# Shaping an antibody Fv against a cyclophilin-like domain

The surface this antibody covers is a patch of strands and loops on a cyclophilin-like domain-containing protein from Bacillota. It mixes aromatic and acidic side chains with a glycine-rich loop. Every structure here is predicted, and each swap's effect is inferred from the computed interface, with nothing measured.

Target sequence: MKKIIILLCLVLLMTGCTKTSDEPTNESNENATENINTEDKKMQIEVKGNGKMIVYELNDSQAAKDLYAQLPLSMEVENFSTNEKVFYPPQKLNTQNTPLANADIGTLAYYSPWGDVVMFYDYFGKGGQLYELGLAISGQESIELLSGTIVITIKE

Starting Fv: VH: EVQLVESGGGLVQPGGSLRLSCATSGFILRNSVMSWVRQAPGKGLVWIGEVNMRSGVINYTPSLKDQFTISRDNAKNTLYLQMNSLRAEDTAVYYCTRSDLSFIIGRGPPFDYWGQGTLVTVSS VL: DIQMTQSPSSLSASVGDRVTITCRASQDVDDGLNWYQQKPGKAPKLLIYYADNLLSGVPSRFSGSGSGTDFTFTISSLQPEDIATYYCQQGYLVPLTFGQGTKLEIK

Folding the sequences together gives this model.
């Protein structure tokens, strides 16, 4: 399988957007042991730009958690090759316990040697030190149309 | 029209230091990953490390990381290799190489351009 | 680290011969394997990238094939100007590594 990948970057650093979902920590007191397994809530993020929005569901890897902890971000997105939009989180992601990607349309990945997050909009496959962070659950058809400044935020 | 010109090589005593330069022209440096590669006389090629000119991230061959430091001056389109605590085994021709970012994600890019190299001789 | 082993270490062939050089990676490198030519006293030059892509301007007698751990470089009809040492290099994992080289001579 023959693949050519082009990586472009422009780095912008942003600090916090504030929306905390205040998840109820109803530690039971009296008889109401409310055993709602809500603590396994999925990490979801929104990527907005050029009038488009993509929602990714992140996996539970360390690298995905490290990206999530840096949000919100506002930075330039760059097109790369024929299958990628990329951005550079201000801090490297720790790839411990992070699965290698087998990338296709809608894969969100991290290429650790260069510190970029990759939004795939066409097939790529496997790559060395290319780690999966999550998958698009909506809007993947719009990834290719992202341009200029994107805003990445926690979805709640 | 792509040019990579190394300089700063020469004779140095064991334990000494030397800083090599790589002057670049004829391409958009920001679209590149730049590497240093060395070749001891009559021997093969050894990758020292790289810098991604977009992200500024630097990677090294682990055994060389404590001895060599890659840096850059984007305003001058110049890369540097600082070499410290030099030993006879560091005697080599040192090459600057370019990799076009158009070939990479998930794989290291090929070295599509090489400078002429600069000789470093570590001898007492 | 990924070790790259080339075979043979050297060879002699006649003009017009088909020449084959192999490169083996110590672990899977997918198609992340490049081939370089180095003539005596000169810097290496890229010939083939990602296993089988010929760089623009490189003569079509050069070709590459393979994936995973086993790769082959071929000169379909050896020419006098092909006297060189040939290197494979994996670009799949940092640190990037080269084979030890194959010296090609013409009888």
């Amino acid at each position: 399988m023959k693949k050519i990948i082009i990586l472009l970057c422009l780095v912008l650093l942003m600090t916090g957007c504030t929306k905390t979902s205040d998840e109820p920590t109803n530690e039971s007191n009296e008889n109401a042991t409310e055993n709602i397994n809500t603590e396994d809530k999925k990490m979801q993020i929104e990527v907005k730009g050029n009038g488009k929005m993509i929602v990714y569901e992140l996996n539970d890897s360390q690298a995905a958690k490290d990206l999530y902890a840096q949000l919100p971000l506002s930075m330039e997105v760059e097109n790369f090759s024929t299958n990628e939009k990329v951005f550079y989180p201000p801090q490297k992601l720790n790839t411990q316990n992070t699965p290698l990607a087998n990338a296709d349309i809608g894969t969100l990945a991290y290429y650790s040697p260069w510190g970029d997050v990759v939004m795939f909009y066409d097939y790529f496959g496997k790559g060395g030190q290319l780690y999966e962070l999550g998958l698009a659950i909506s809007g993947q058809e719009s990834i290719e149309l992202l341009s200029g400044t994107i805003v990445i935020t926690i979805k709640e | 029209e792509v040019q990579l010109v190394e300089s700063g090589g020469g004779l140095v005593q064991p334990g000494g230091s030397l800083r090599l330069s790589c002057a670049t022209s004829g391409f958009i440096l920001r679209n590149s990953v730049m590497s240093w590669v060395r070749q001891a006389p009559g021997k093969g090629l050894v990758w020292i490390g790289e810098v991604n000119m977009r992200s500024g991230v630097i990677n090294y061959t682990p055994s060389l990381k404590d001895q060599f430091t890659i840096s850059r001056d984007n305003a001058k389109n110049t890369l540097y290799l600082q070499m410290n605590s030099l030993r006879a085994e560091d005697t080599a021709v040192y090459y600057c190489t370019r990799s076009d970012l158009s070939f990479i994600i998930g794989r290291g890019p090929p070295f599509d351009y090489w400078g002429q190299g600069t000789l470093v001789t570590v001898s007492s | 680290d990924i070790q790259m082993t080339q075979s043979p270490s050297s060879l002699s062939a006649s003009v017009g011969d088909r020449v084959t050089i192999t490169c083996r990676a110590s672990q899977d490198v997918d198609d992340g394997l490049n081939w370089y030519q180095q003539k005596p006293g000169k810097a290496p030059k890229l010939l083939i990238y990602y296993a089988d892509n010929l760089l623009s301007g490189v003569p079509s007698r050069f070709s590459g094939s393979g994936s995973g751990t086993d790769f082959t470089f071929t000169i379909s009809s050896l020419q006098p100007e092909d006297i060189a040492t040939y290197y494979c290099q994996q670009g799949y994992l940092v640190p990037l590594t080269f084979g030890q080289g194959t010296k090609l001579e013409i009888k």

H: and L: mark the binder's heavy and light chains, numbered sequentially along each, and unprefixed residues belong to the target. Each mutant is built from and compared with the incumbent, the best design so far.

## The heavy-chain loops and CDR-L3

The first mutant combines H:S55N with H:G106K. In CDR-H2, H:S55 rests against Y88 and hydrogen-bonds to the W114 backbone, while H:G106 in CDR-H3 makes a backbone-to-backbone hydrogen bond with G128. The pair is predicted to boost binding and becomes the incumbent. The pose shifts, H:N55 keeps the serine's contacts, and H:K106 only grazes F124. Neither swap can take the credit alone.

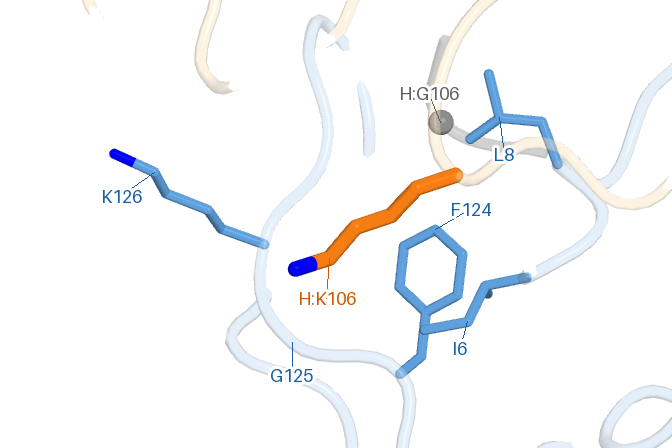
H:G106K near F124, G125 and K126, with the old binder laid onto the new pose, the old side chain gray, the new one orange and target residues blue. Here and below, any dashes link polar atoms that lie close in one sampled model; the description keeps to bonds found in a majority of the models.

L:V94T alters a CDR-L3 valine that leans on P113 and hydrogen-bonds to Q129 through its backbone. The mutant scores about level with the incumbent and is set aside. In a shifted pose, threonine keeps both contacts and adds a hydrogen bond to Q129, which may merely repay the cost of taking its hydroxyl out of water.

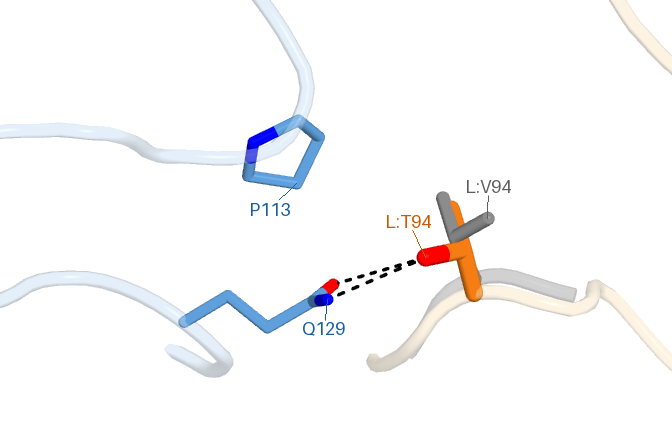
L:V94T with target residues P113 and Q129.

Next door, L:L93E replaces a leucine lying against G128 and Q129. It outperforms the incumbent in silico and is carried forward. The glutamate touches only Q129, the pose moves, and H:R54 gains a hydrogen bond to the N79 backbone. The benefit may come from this reseating more than from the acid itself.

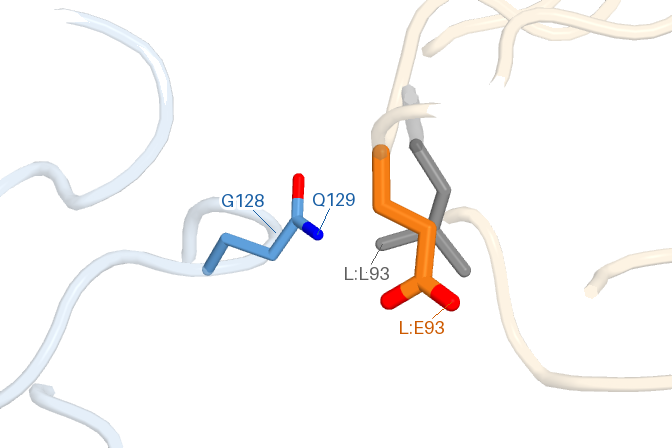
L:L93E with target residues G128 and Q129.

H:L101Y puts a ring where a CDR-H3 leucine nestles against F80 and W114. Predicted binding is essentially unchanged, so the leucine stays. Tyrosine touches the same aromatics, suggesting that either side chain supplies enough nonpolar surface.

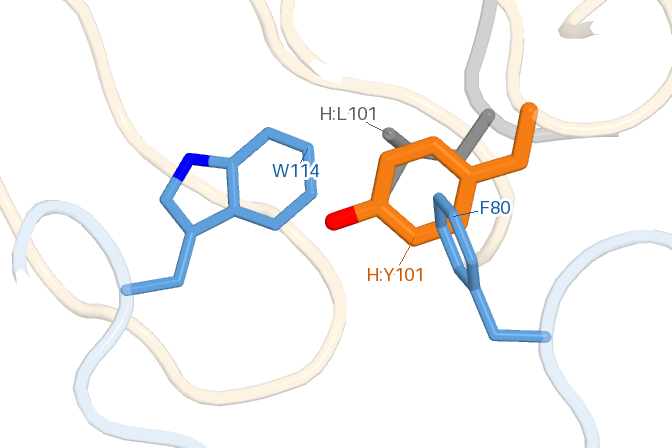
H:L101Y with target residues F80 and W114.

L:Y92L changes the tyrosine that covers G127 and G128. This mutant scores far below the incumbent and is dropped. Leucine still reaches both glycines and adds a backbone hydrogen bond to Y111, and L:E93 now touches G128. However, H:R54 loses its bond to N79 and H:L101 leaves F80. Glycines expose flat backbone, which a ring probably covers better than a branched side chain.

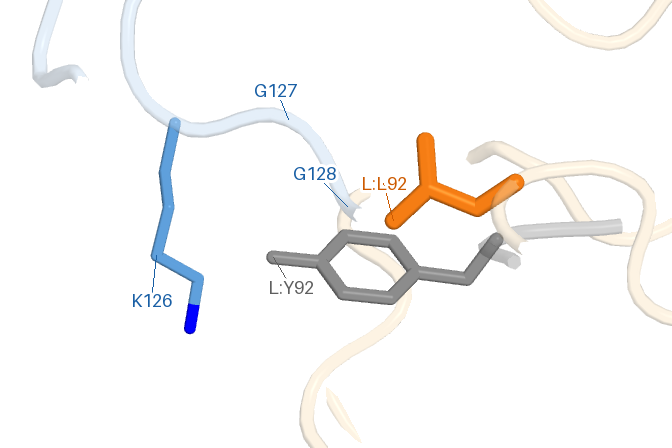
L:Y92L with target residues K126, G127 and G128.

## CDR-H2 and the glycine-rich loop

H:N52F and L:E93Y arrive together, replacing an asparagine against W114 and the glutamate against Q129. The combination is predicted to boost binding, and both swaps enter the incumbent. H:F52 spans Y88 and W114, while L:Y93 lies over G128 and Q129. Each ring plausibly buries more surface, though their contributions cannot be separated.

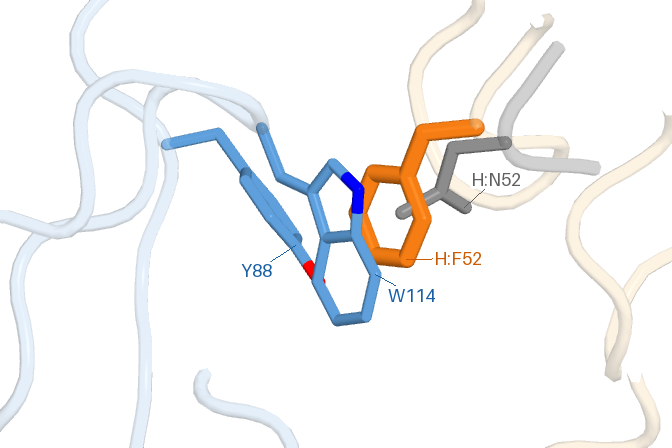
H:N52F with target residues Y88 and W114.

H:N55S restores the starting residue where asparagine touches Y88 and bonds to the W114 backbone. It underperforms badly in silico, and the asparagine stays. Serine makes the same contacts, so these do not explain the gap. Elsewhere, H:E50 loses a hydrogen bond to W114, and H:I104 leaves F80 as H:I105 settles against F80 and S81. Asparagine may help seat the neighbouring loops, and this single swap shows that it is favored in this background.

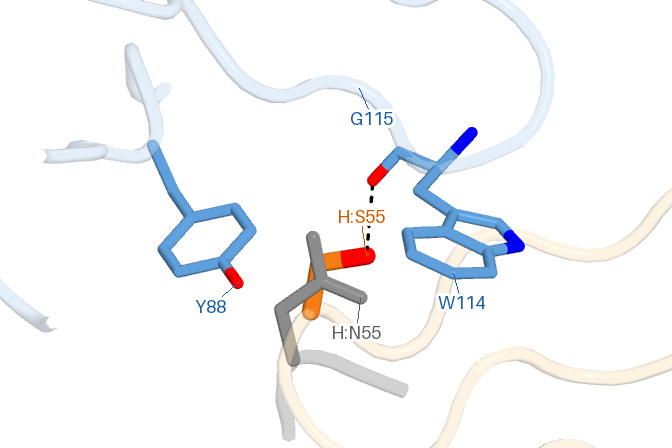
H:N55S with target residues Y88, W114 and G115.

L:Y92T puts a small polar residue in place of the tyrosine, which now both covers G127 and G128 and hydrogen-bonds to the G128 backbone. The swap is predicted to diminish binding sharply and is discarded. The pose shifts and H:R54 presses against E78, but threonine leaves the glycines and only brushes V11, near the target's N-terminus. Together with the leucine mutant, this suggests the glycine loop wants a broad ring.

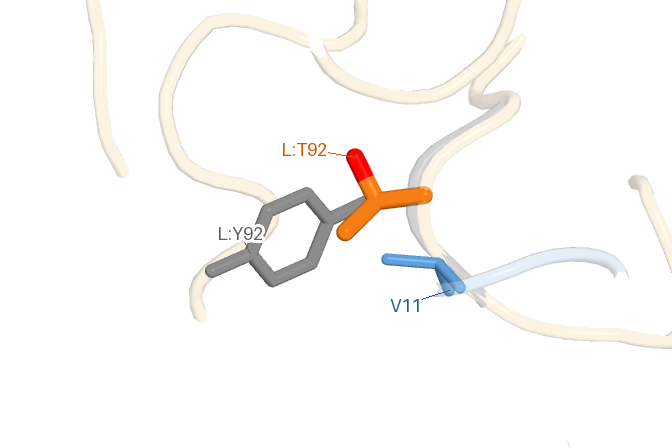
L:Y92T with target residue V11, the old binder laid onto the new pose.

## CDR-H3 and CDR-H1

H:I104E introduces an acid where isoleucine touches F80 and bonds through its backbone to S81. The mutant scores about the same as the incumbent, which stands. Glutamate gives up those interactions and merely skims S81, so they seem to contribute little.

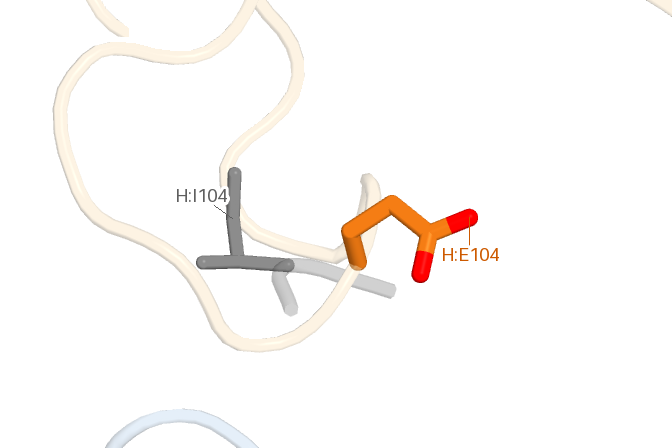
H:I104E, with the old binder laid onto the new pose and no target residue close enough to draw.

In CDR-H1, H:R30H replaces an arginine that forms a salt bridge with E78. Predicted binding hardly moves, and the arginine is retained. Histidine scarcely reaches E78, while H:I105 gains a backbone bond to S81 and H:I104 leaves F80. The bridge looks dispensable, as solvent-exposed ion pairs often are.

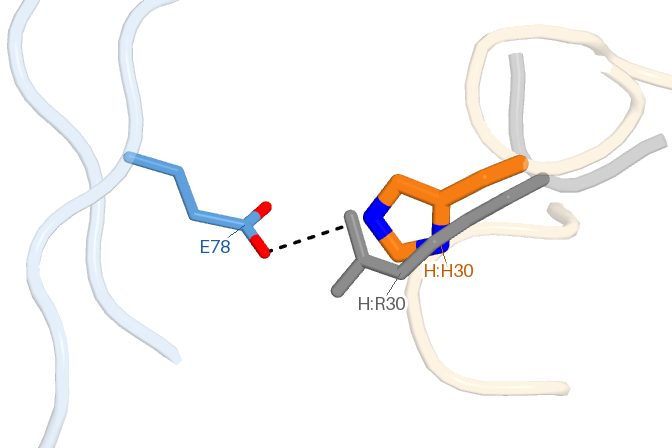
H:R30H with target residue E78.

Another mutant pairs H:R30N, at that same bridge, with H:G108H, at a glycine in glancing contact with Y111 and W114. It performs on a par with the incumbent in silico, and neither swap is kept. H:N30 finds no lasting partner, while H:H108 settles against W114. The pose shifts, costing H:R54 its N79 bond and H:R107 its contacts with F80 and W114. Gains and losses may cancel.

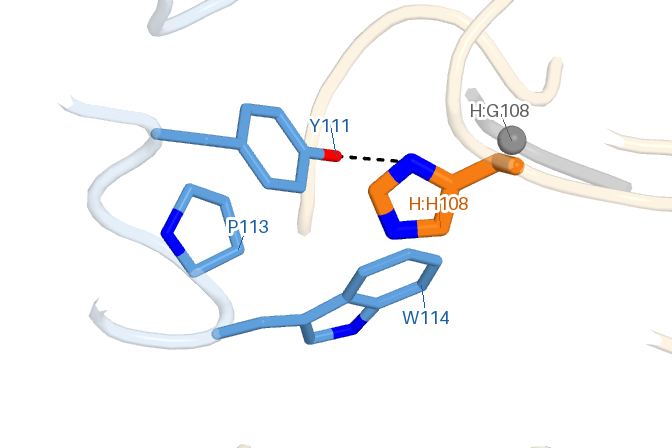
H:G108H with target residues Y111, P113 and W114, the old binder laid onto the new pose.

## Around W114 and the rim

H:N55L comes with L:V94T. The asparagine touches Y88 and bonds to the W114 backbone, and the valine touches P113 and bonds to Q129. This mutant scores well below the incumbent and goes no further. H:L55 still meets Y88 but cannot make the side-chain hydrogen bond, and L:T94 adds a bond to Q129 while leaving P113. H:R54 also loses N79, and H:I104 loses F80. Since L:V94T was neutral earlier, the leucine is the likelier cause, although it is not tested alone.

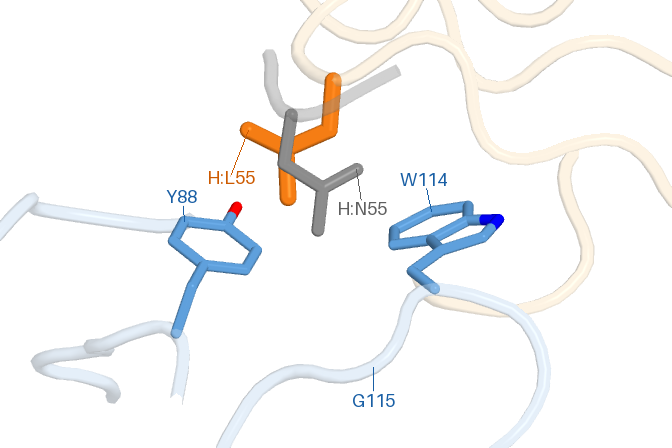
H:N55L with target residues Y88, W114 and G115.

H:P109E exchanges a CDR-H3 proline that sits against W114. It outperforms the incumbent in silico and takes its place. Glutamate keeps the contact and adds a hydrogen bond to W114, whose indole NH is a natural donor for a carboxylate. H:K106 takes over from H:R107 in bridging to E84 and touching Y111, H:R107 leaves F80, and H:R54 gains a bond to Y88. Both the new hydrogen bond and a loop freed from proline's constraint could contribute.

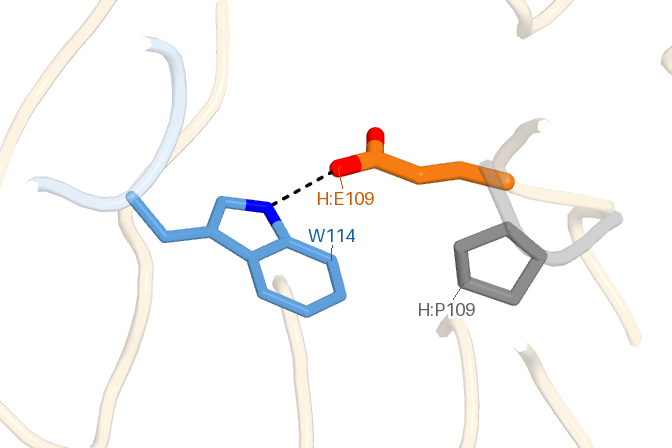
H:P109E with target residue W114.

H:M53N and L:Y93E change a methionine with no persistent target contact and the tyrosine over G128 and Q129. Together they are predicted to diminish binding greatly, so both are left out. H:N53 stays clear of the target, and L:E93 touches only Q129. As the pose shifts, H:F52 and H:R54 lose interactions with Y88, and H:I105 replaces H:I104 against W114. Glutamate did score above leucine at L:93 earlier, so tyrosine may simply fit better still, or the methionine may support CDR-H2 from within.

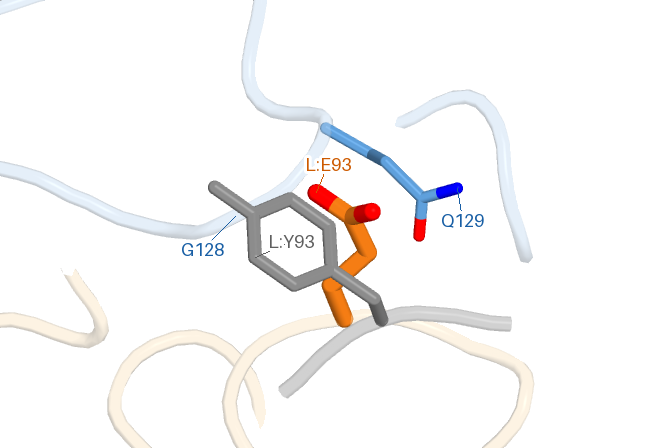
L:Y93E with target residues G128 and Q129.

H:N31D adds a negative charge at a CDR-H1 asparagine that has no stable contact with the target. The mutant scores far below the incumbent and is not adopted. Aspartate finds no partner either, so direct contacts offer no explanation. H:K106 loses E84, Y111 and W114, while H:R107 returns to E84, Y111 and F80. The charge may disturb CDR-H3 or be repelled by the target's acids.

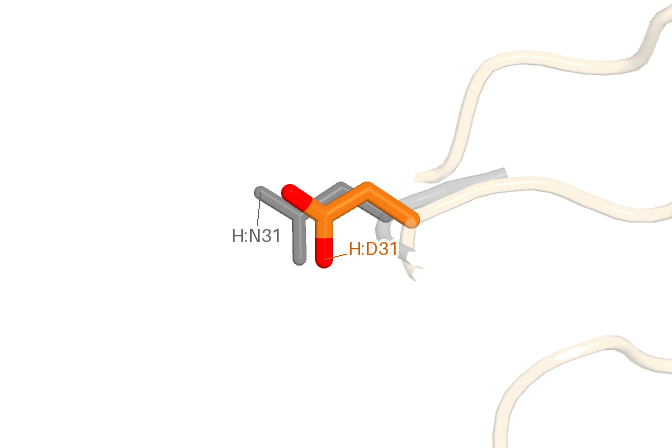
H:N31D, with no target residue close enough to draw.

## What this surface wants

The best design overall carries H:N52F, H:S55N, H:G106K, H:P109E and L:L93Y. It scores far above the starting Fv, and its interface is predicted with confidence.

Best design: VH: EVQLVESGGGLVQPGGSLRLSCATSGFILRNSVMSWVRQAPGKGLVWIGEVFMRNGVINYTPSLKDQFTISRDNAKNTLYLQMNSLRAEDTAVYYCTRSDLSFIIKRGEPFDYWGQGTLVTVSS VL: DIQMTQSPSSLSASVGDRVTITCRASQDVDDGLNWYQQKPGKAPKLLIYYADNLLSGVPSRFSGSGSGTDFTFTISSLQPEDIATYYCQQGYYVPLTFGQGTKLEIK

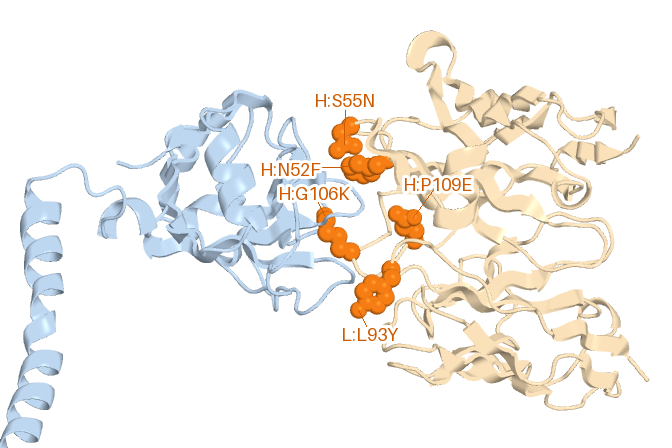
The whole final complex, with the target pale blue, the binder pale orange and side chains that differ from the start as orange spheres.

The predictions favor a binder that surrounds W114 with both nonpolar surface and hydrogen-bond partners. H:V33, H:V57, H:L101 and H:I104 lie against it, and H:F52 links it to Y88. Single swaps support asparagine at H:55, bonding to its backbone, and glutamate at H:109, bonding to the residue while resting against it.

Along G127, G128 and Q129, the predictions favor flat aromatics, most clearly tyrosine at L:92. Tyrosine at L:93, like H:F52 and H:K106, enters only in a paired swap, so its individual value is less certain. The target's acids are met by basic side chains, with H:K106 bridging to E84 and D116 and H:R54 to E78. There is more freedom at H:30, H:101, H:104 and L:94, where the alternatives tried make little predicted difference.

The swaps to avoid in these models are leucine or threonine at L:92, serine and probably leucine at H:55, the pairing of H:M53N with L:Y93E, and aspartate at H:31, even though that position makes no lasting contact with the target.